Scientist: The target is a DNA methyltransferase: MQSFTERVVAIIQQIPPGHVMTYGQVAAEAGNPRGARQVVRVLHSMSKKYDLPWHRIINAQGGISTPENAEEKGNAQRQRLTSEGVQFDDKGRIPLEIYRWHPPL

The starting design is an antibody Fv: VH: EVQLVQSGAEVKKPGSSVKVSCKASGYTNSAYLMHWVRQAPGQGLEWIGEIDSYREITKYNQKFKDRATLTVDKSTSTAYMELSSLRSEDTAVYYCAREETDLVDSYEEVWGQGTLVTVSS VL: DIQMTQSPSSVSASVGDRVTITCKASQSIGDDLAWYQQKPGKSPKLLIYKGNNLQSGVPSRFSDSGSGTDFTLTISSLQPEDFATYFCQQSDELPLTFGGGTKVEIK

This is the structural model for those sequences.
């Protein structure tokens, strides 16, 4: 059986360019709907190791800035998403109804 | 910012079923768990079950497992609780409660206004 | 199922009184306890979650203490709007279970 962490990594790796998921969505799809904080921890600890598309994980409001992110990391996330064709709205948010990815299950 | 509006009161006969709706308005794009809780007149609160927003996996209180069905319709932002084989002891106010699961460092929940279901002959 | 035993079942108190309500779990639940307030004809309102986290907009006169099996809700100086029924609820394991409630009444 895969661990929650292994399921999280596998889900994040599958997100196609130009698409996003929220932290809570990843947690729910990985089998622990209360695991959004753990998804943040997985991204922090494993993104370099597994070359995860961390820039495709955003908050529930469509935002890319969090209190834990440096301004430089937020700018890099925006740049990567823009290069994949993601368009931010006038408030700097990603419309989830357009860009949210639903993994096959 | 999310509000939950439940369907109106119902009067049912023993042996019948009831389906209570819970419609979300406001920002509804977050991951959530929808809980269903009931309260008989003058009594405490009793958890019926929950359904998650993405896998639609349900978990039930064993007491209701054979009679309760929880569903969601994502296209209308509406959750449903159906209770079958009704008896007089099922007379209660039924609440939906939305637990936000997309928050990393905080906790939020929203309750519907309640739906009175009366079971009488 | 984790049984939540709440006491007292009712309290008669005056405005300004300190009110304490206790909740005992049949097994350790860590800090996985919430407190709710409910007024007649209304849905429950969350006051405190995860032991001692005060919900936004809840006055600071409400506090929680305890962990494991024994928890106490304290209202440090009772106000007229605090006359209500209070419930504890555990979230450590399913099914979620509630205490029987404590009705706080005007003396």
């Amino acid at each position: 059986m895969q661990s929650f962490t292994e399921r999280v990594v596998a889900i994040i790796q599958q997100i196609p360019p130009g698409h996003v998921m929220t932290y809570g969505q990843v947690a729910a799809e990985a089998g622990n709907p209360r695991g959004a904080r753990q998804v943040v921890r997985v991204l922090h600890s494993m993104s370099k190791k597994y070359d995860l598309p961390w820039h495709r994980i955003i908050n529930a409001q469509g935002g890319i800035s969090t209190p834990e992110n440096a301004e430089e990391k937020g700018n890099a996330q925006r740049q990567r998403l823009t290069s994949e064709g993601v368009q931010f709205d006038d408030k700097g948010r990603i419309p989830l109804e357009i860009y949210r990815w639903h993994p096959p299950l | 910012e999310v509000q939950l509006v439940q369907s109106g009161a119902e009067v049912k006969k023993p042996g019948s079923s009831v389906k209570v709706s819970c419609k979300a308005s406001g920002y509804t794009n977050s991951a959530y768990l929808m809980h269903w809780v009931r309260q008989a007149p003058g009594q405490g609160l009793e958890w019926i079950g929950e359904i998650d927003s993405y896998r639609e996996i349900t978990k039930y209180n064993q007491k209701f497992k054979d009679r309760a069905t929880l569903t969601v319709d994502k296209s209308t932002s509406t959750a449903y609780m159906e209770l079958s084989s009704l008896r007089s002891e099922d007379t209660a106010v039924y609440y939906c409660a939305r637990e936000e699961t997309d928050l990393v460092d905080s906790y939020e929940e929203v309750w519907g206004q309640g739906t009175l279901v009366t079971v009488s002959s | 199922d984790i049984q939540m035993t709440q006491s007292p079942s009712s309290v008669s108190a005056s405005v300004g009184d300190r009110v304490t309500i206790t909740c005992k779990a049949s097994q350790s639940i860590g800090d996985d306890l919430a407190w709710y307030q409910q007024k007649p004809g209304k849905s429950p309102k969350l006051l405190i979650y995860k032991g001692n986290n005060l919900q936004s907009g809840v006055p600071s006169r409400f506090s929680d203490s305890g962990s494991g099996t024994d928890f106490t809700l304290t209202i440090s100086s009772l106000q007229p709007e605090d006359f209500a029924t209070y419930f504890c609820q555990q979230s450590d394991e399913l099914p979620l279970t509630f205490g029987g409630g404590t009705k706080v009444e005007i003396k």

How does it sit?

Colleague: The heavy-chain loops lead. H: and L: mark the antibody's heavy and light chains, unprefixed residues are the target's, and numbering is sequential along each chain. H:Glu50 and H:Glu99 form salt bridges with Arg34, and H:Asp105 with Arg37. H:Leu33 lies against Pro33 and Arg34, while H:Tyr54 meets Gln25 and Arg100. All structures and outcomes here are computed predictions, with no experiment behind them.

Scientist: H:Asp102 hydrogen-bonds to Thr22 and the Gly24 backbone, and touches Gly24 and Ala60. Is binding better with glutamate in its place?

Colleague: No, it is predicted to be worse. Glutamate keeps those contacts, but H:Tyr27 loses Gln61. Accommodating the longer side chain may disturb its neighbours.

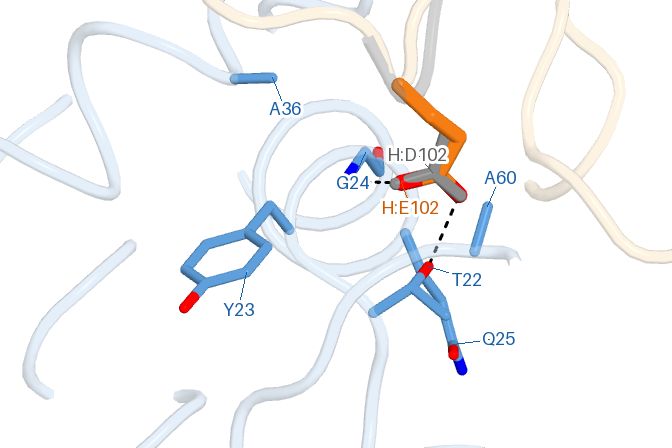
Glutamate (orange) in place of H:Asp102 (gray), with target residues including Thr22, Gly24 and Ala60 in blue. In every panel, a dashed line is a polar contact in that particular model; the text goes by what most predictions agree on, which may be fewer bonds.

Scientist: H:Val104 rests against Tyr23, Arg37 and Val40. What does isoleucine there do to the interaction?

Colleague: Nothing notable; the modelled interaction holds. Isoleucine meets the same residues and its backbone hydrogen-bonds to Arg37, so the extra carbon seems merely tolerated. Valine stays.

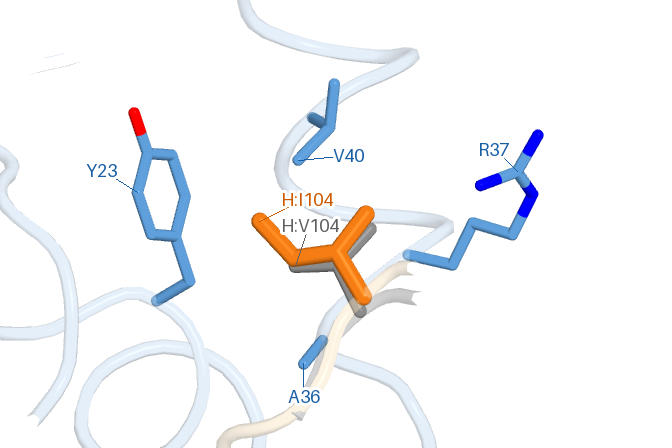
Isoleucine in place of H:Val104, beside Tyr23, Arg37 and Val40.

Scientist: Would aspartate in place of H:Leu33, which covers Pro33 and Arg34, make a stronger or weaker binder?

Colleague: Far weaker, by prediction, with no reliable placement on the target. Despite the nearby arginine, this spot probably needs a nonpolar surface.

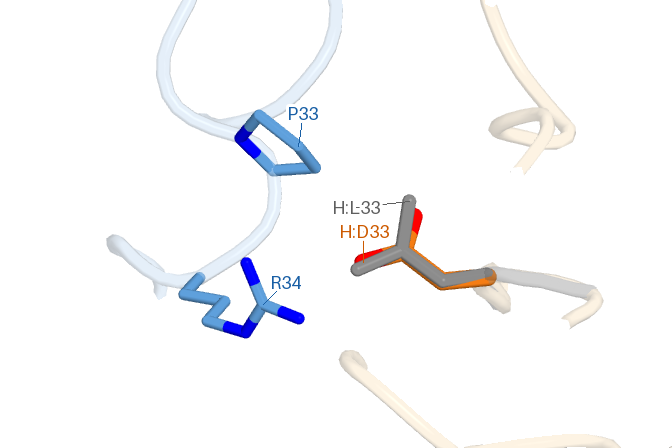
Aspartate in place of H:Leu33, overlaid on the earlier pose beside Pro33 and Arg34.

Scientist: The backbone of H:Asn29 hydrogen-bonds to Arg100. Does tyrosine there, together with glutamate in place of H:Asp102, improve binding?

Colleague: No, predicted binding is worse. The tyrosine touches Ala60 and hydrogen-bonds to Gln61, but H:Tyr27 loses Ala60 and H:Tyr54 its bond to Arg100. Glutamate keeps the aspartate's contacts, yet it is unfavorable alone and may contribute here.

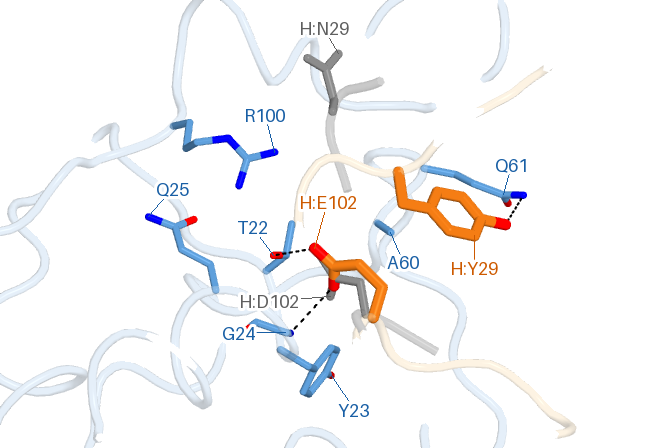
Tyrosine in place of H:Asn29 and glutamate in place of H:Asp102, near Thr22, Ala60 and Gln61.

Scientist: H:Tyr27 touches Ala60 and Gln61, bonding to the Ala60 backbone, and H:Thr101 touches Pro33. What do tryptophan at the first and tyrosine at the second do?

Colleague: They greatly loosen the predicted interaction, leaving no dependable pose. Larger rings may crowd the interface, though neither substitution is isolated.

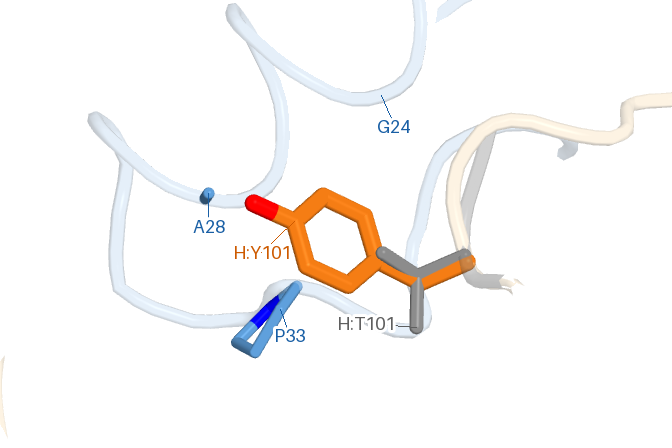
Tyrosine in place of H:Thr101, with Gly24, Ala28 and Pro33.

Scientist: Is the binder stronger or weaker with only tyrosine in place of H:Asn29?

Colleague: Neither; it is computed to be comparable. The bond to Arg100 survives, as a backbone bond can. H:Tyr27 loses Ala60 and Gln61, suggesting those contacts are dispensable. The starting design remains the reference for comparison.

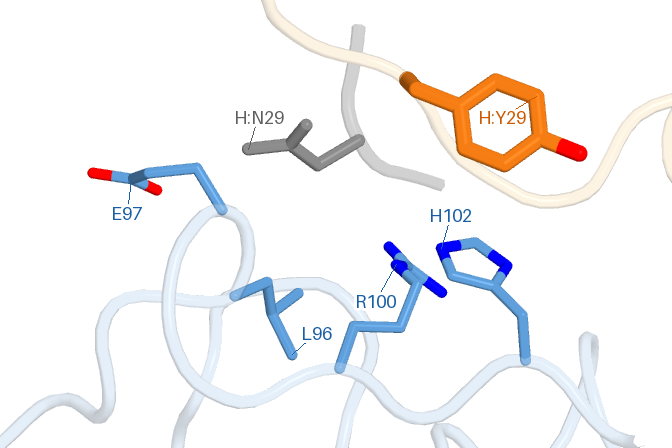
Tyrosine in place of H:Asn29, near Glu97, Arg100 and His102.

Scientist: H:His35 grazes Arg34. Is binding better with tyrosine there and isoleucine in place of H:Thr101, against Pro33?

Colleague: No, worse in the model. Both keep their predecessors' contacts, and H:Tyr27 again loses Ala60 and Gln61. That loss is tolerated in the previous round, so the contacts don't explain this result.

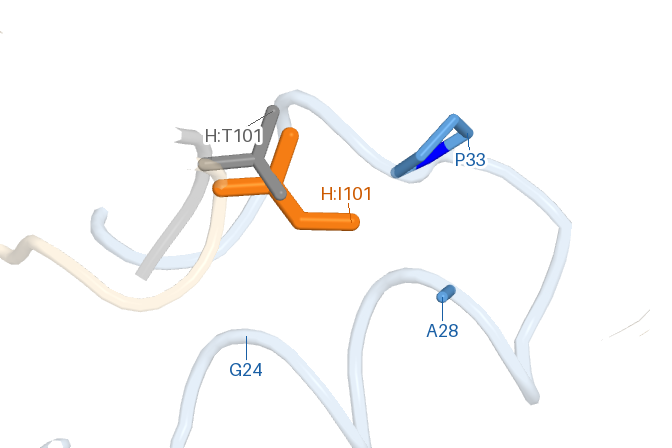
Isoleucine in place of H:Thr101, with Gly24, Ala28 and Pro33.

Scientist: Take tryptophans in place of H:Glu99 and H:Asp105, the partners of Arg34 and Arg37, plus glutamate in place of H:Asn29 and aspartate in place of H:Thr101. What happens to the interaction?

Colleague: It is predicted to loosen sharply, and no trustworthy pose emerges. Trading two salt bridges for bulky rings is a plausible cause, but four substitutions arrive together.

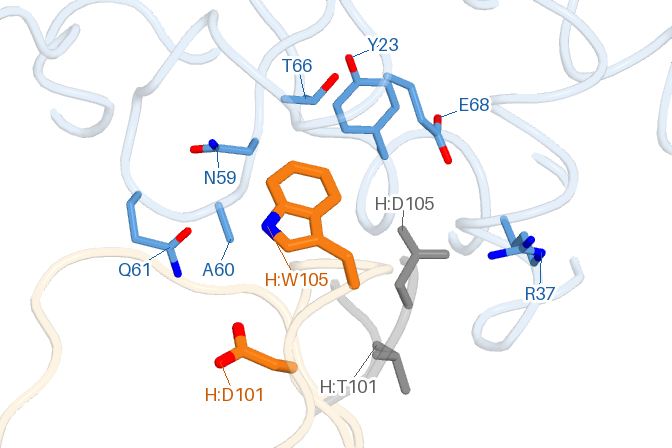
Tryptophan in place of H:Asp105 and aspartate in place of H:Thr101, overlaid on the earlier pose near Tyr23, Arg37 and Ala60.

Scientist: Consider phenylalanine in place of H:Asn29, glutamate in place of H:Asp102, proline in place of H:Val104, and serine in place of H:Leu103, which brushes Ala36. Stronger or weaker?

Colleague: Much weaker is the prediction, with the placement uncertain. The glutamate is a suspect, given the first round, but the others' shares are unknown.

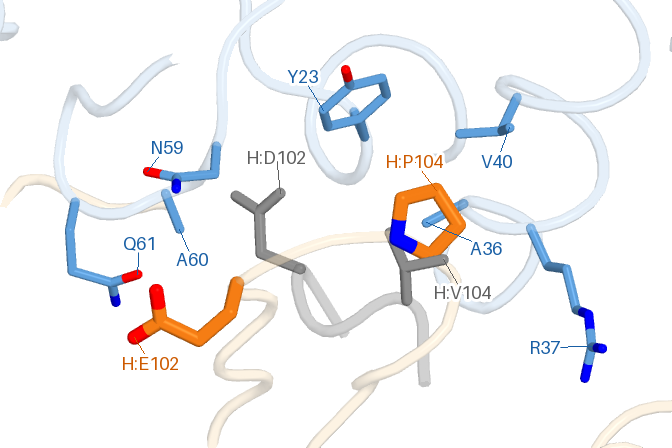
Proline in place of H:Val104 and glutamate in place of H:Asp102, near Tyr23, Val40 and Ala60.

Scientist: H:Ala31 sits against Gly24. Does the antibody bind better with valine there?

Colleague: Yes, predicted binding is better, and this becomes the reference. Valine reaches both Gly24 and Gln25, while H:Tyr54 gains hydrogen bonds to Gln25 and His102 and contact with Glu29. H:Tyr27 loses its packing and H:Asn29 its bond to Arg100. The branched side chain probably fills spare room and settles the loops against this helix.

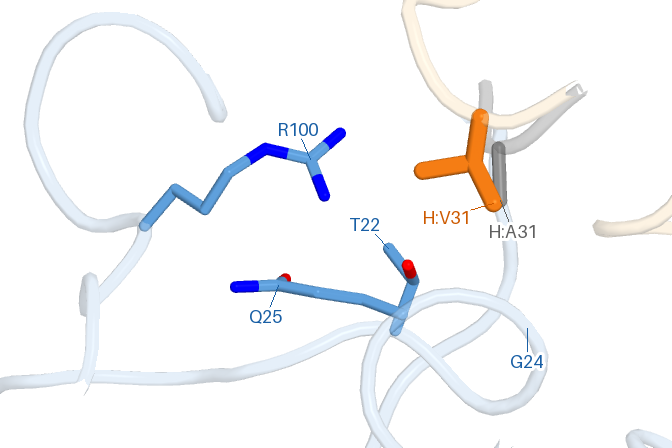
Valine in place of H:Ala31, beside Gly24 and Gln25.

Scientist: Now take aspartate in place of H:Leu33 and serine in place of H:Asp52, both on Pro33, glutamine in place of H:Val104, and tryptophan in place of L:Ser91, which has no lasting contact. What do they do?

Colleague: They greatly loosen the modelled interaction, and the pose is unresolved. The aspartate does that alone, so it could be sufficient here.

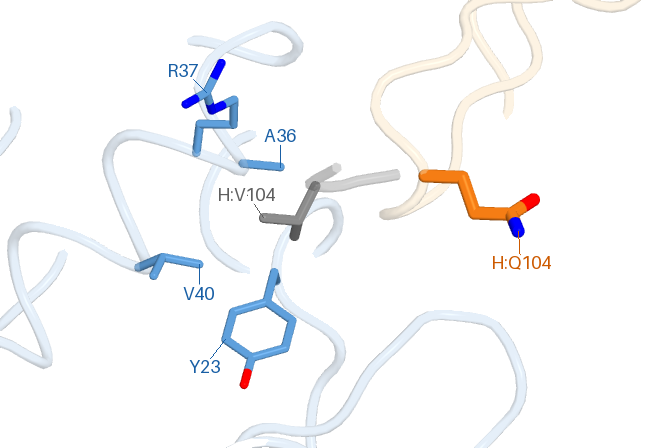
Glutamine in place of H:Val104, overlaid on the earlier pose beside Tyr23, Arg37 and Val40.

Scientist: L:Leu96 only skims Arg34. With phenylalanine there and proline in place of H:Val104, on Tyr23, Arg37 and Val40, is the binder stronger or weaker?

Colleague: Stronger, as computed, and both join the reference. Phenylalanine lies against Arg34, where an aromatic face could suit the positive charge. Proline keeps Tyr23 and Val40, trades Arg37 for Ala36, and may stiffen the loop. Neither can be credited separately.

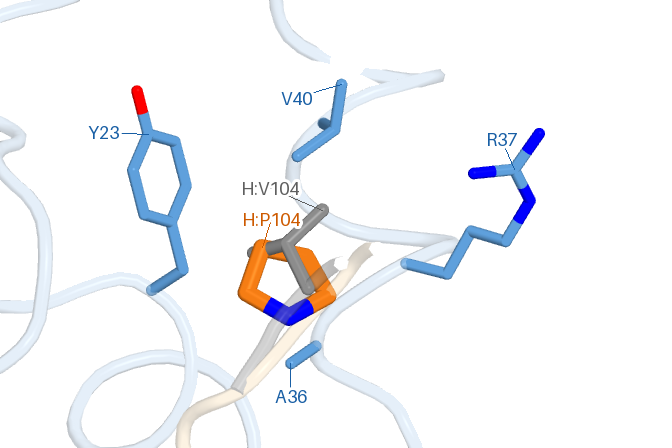
Proline in place of H:Val104, with Tyr23, Ala36, Arg37 and Val40.

Scientist: H:Asn29 now just brushes Ala60, while H:Thr28, H:Ser53 and H:Thr58 make no consistent contact. Is binding better with glycine, serine, alanine and proline in their respective places?

Colleague: Yes, better by prediction, and all four are carried forward. None settles on the target, but H:Asp52 gains packing against Pro33, and H:Tyr54 hydrogen-bonds to Glu29 while losing packing against His102. The benefit is presumably indirect, perhaps through loop shape.

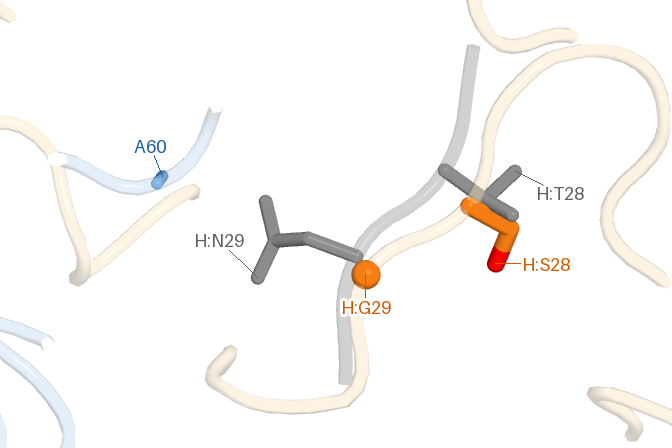
Glycine in place of H:Asn29 and serine in place of H:Thr28, with Ala60.

Scientist: H:Arg55 bonds to the Ala28 backbone and touches Ala28 and Gly31. What happens with asparagine there, serine in place of H:Asp102 by Thr22, glutamine in place of H:Leu103 near Gln61, and glutamate in place of L:Phe96 on Arg34?

Colleague: The predicted interaction loosens greatly, even though glutamate forms a salt bridge with Arg34 and glutamine hydrogen-bonds to Gln61. Asparagine keeps only the Ala28 bond, and serine makes just a backbone bond to Gly24. Losing the aspartate's bonds or the aromatic ring may outweigh the gains, especially as Arg34 already has two acidic partners.

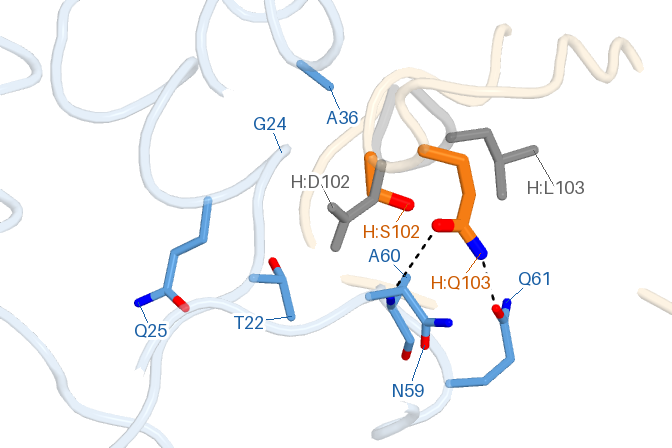
Serine in place of H:Asp102 and glutamine in place of H:Leu103, near Thr22, Gly24 and Gln61.

Scientist: And asparagine in place of H:Arg55 alone: stronger or weaker?

Colleague: Neither; predicted binding is comparable, and arginine stays. The Ala28 bond persists without the packing, so the previous round's drop probably involves the other substitutions.

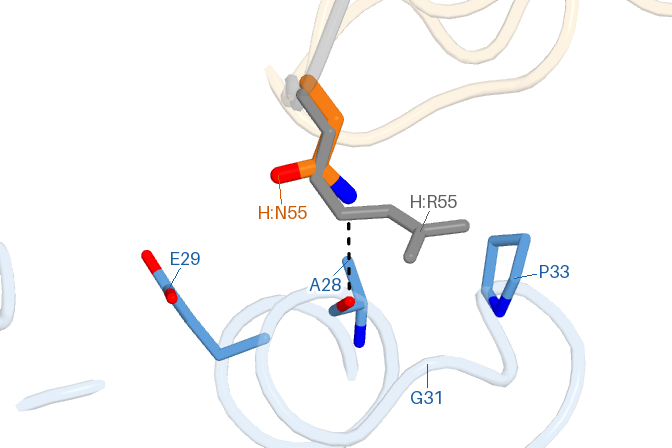
Asparagine in place of H:Arg55, beside Ala28, Glu29 and Gly31.

Scientist: Which design comes out best?

Colleague: The current reference, predicted to bind far better than the start, with a confidently modelled interface: VH: EVQLVQSGAEVKKPGSSVKVSCKASGYSGSVYLMHWVRQAPGQGLEWIGEIDAYREIPKYNQKFKDRATLTVDKSTSTAYMELSSLRSEDTAVYYCAREETDLPDSYEEVWGQGTLVTVSS VL: DIQMTQSPSSVSASVGDRVTITCKASQSIGDDLAWYQQKPGKSPKLLIYKGNNLQSGVPSRFSDSGSGTDFTLTISSLQPEDFATYFCQQSDELPFTFGGGTKVEIK

It carries H:Ser28, H:Gly29, H:Val31, H:Ala53, H:Pro58, H:Pro104 and L:Phe96.

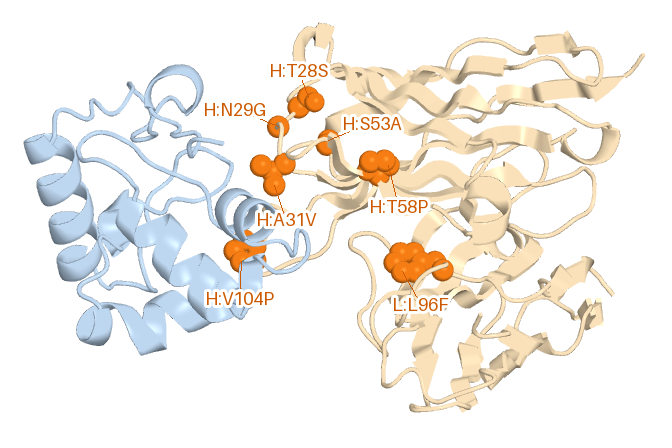
The final complex, with the target pale blue, the binder pale orange and side chains differing from the start as orange spheres.

Scientist: So what does this target want?

Colleague: The predictions favor surrounding Arg34 with two acids, H:Glu50 and H:Glu99, and nonpolar surfaces from H:Leu33 and L:Phe96. They favor short, acidic H:Asp102 at Thr22 and Gly24, compact H:Val31 against Gly24 and Gln25, and H:Tyr54 hydrogen-bonding to Gln25, Glu29 and His102. The Tyr23 and Val40 patch suits a modest nonpolar residue such as H:Pro104, while H:Arg55 tolerates asparagine. They disfavor an acid in place of H:Leu33, lengthening H:Asp102, and combinations that add several bulky rings to the heavy-chain loops or remove the salt bridges.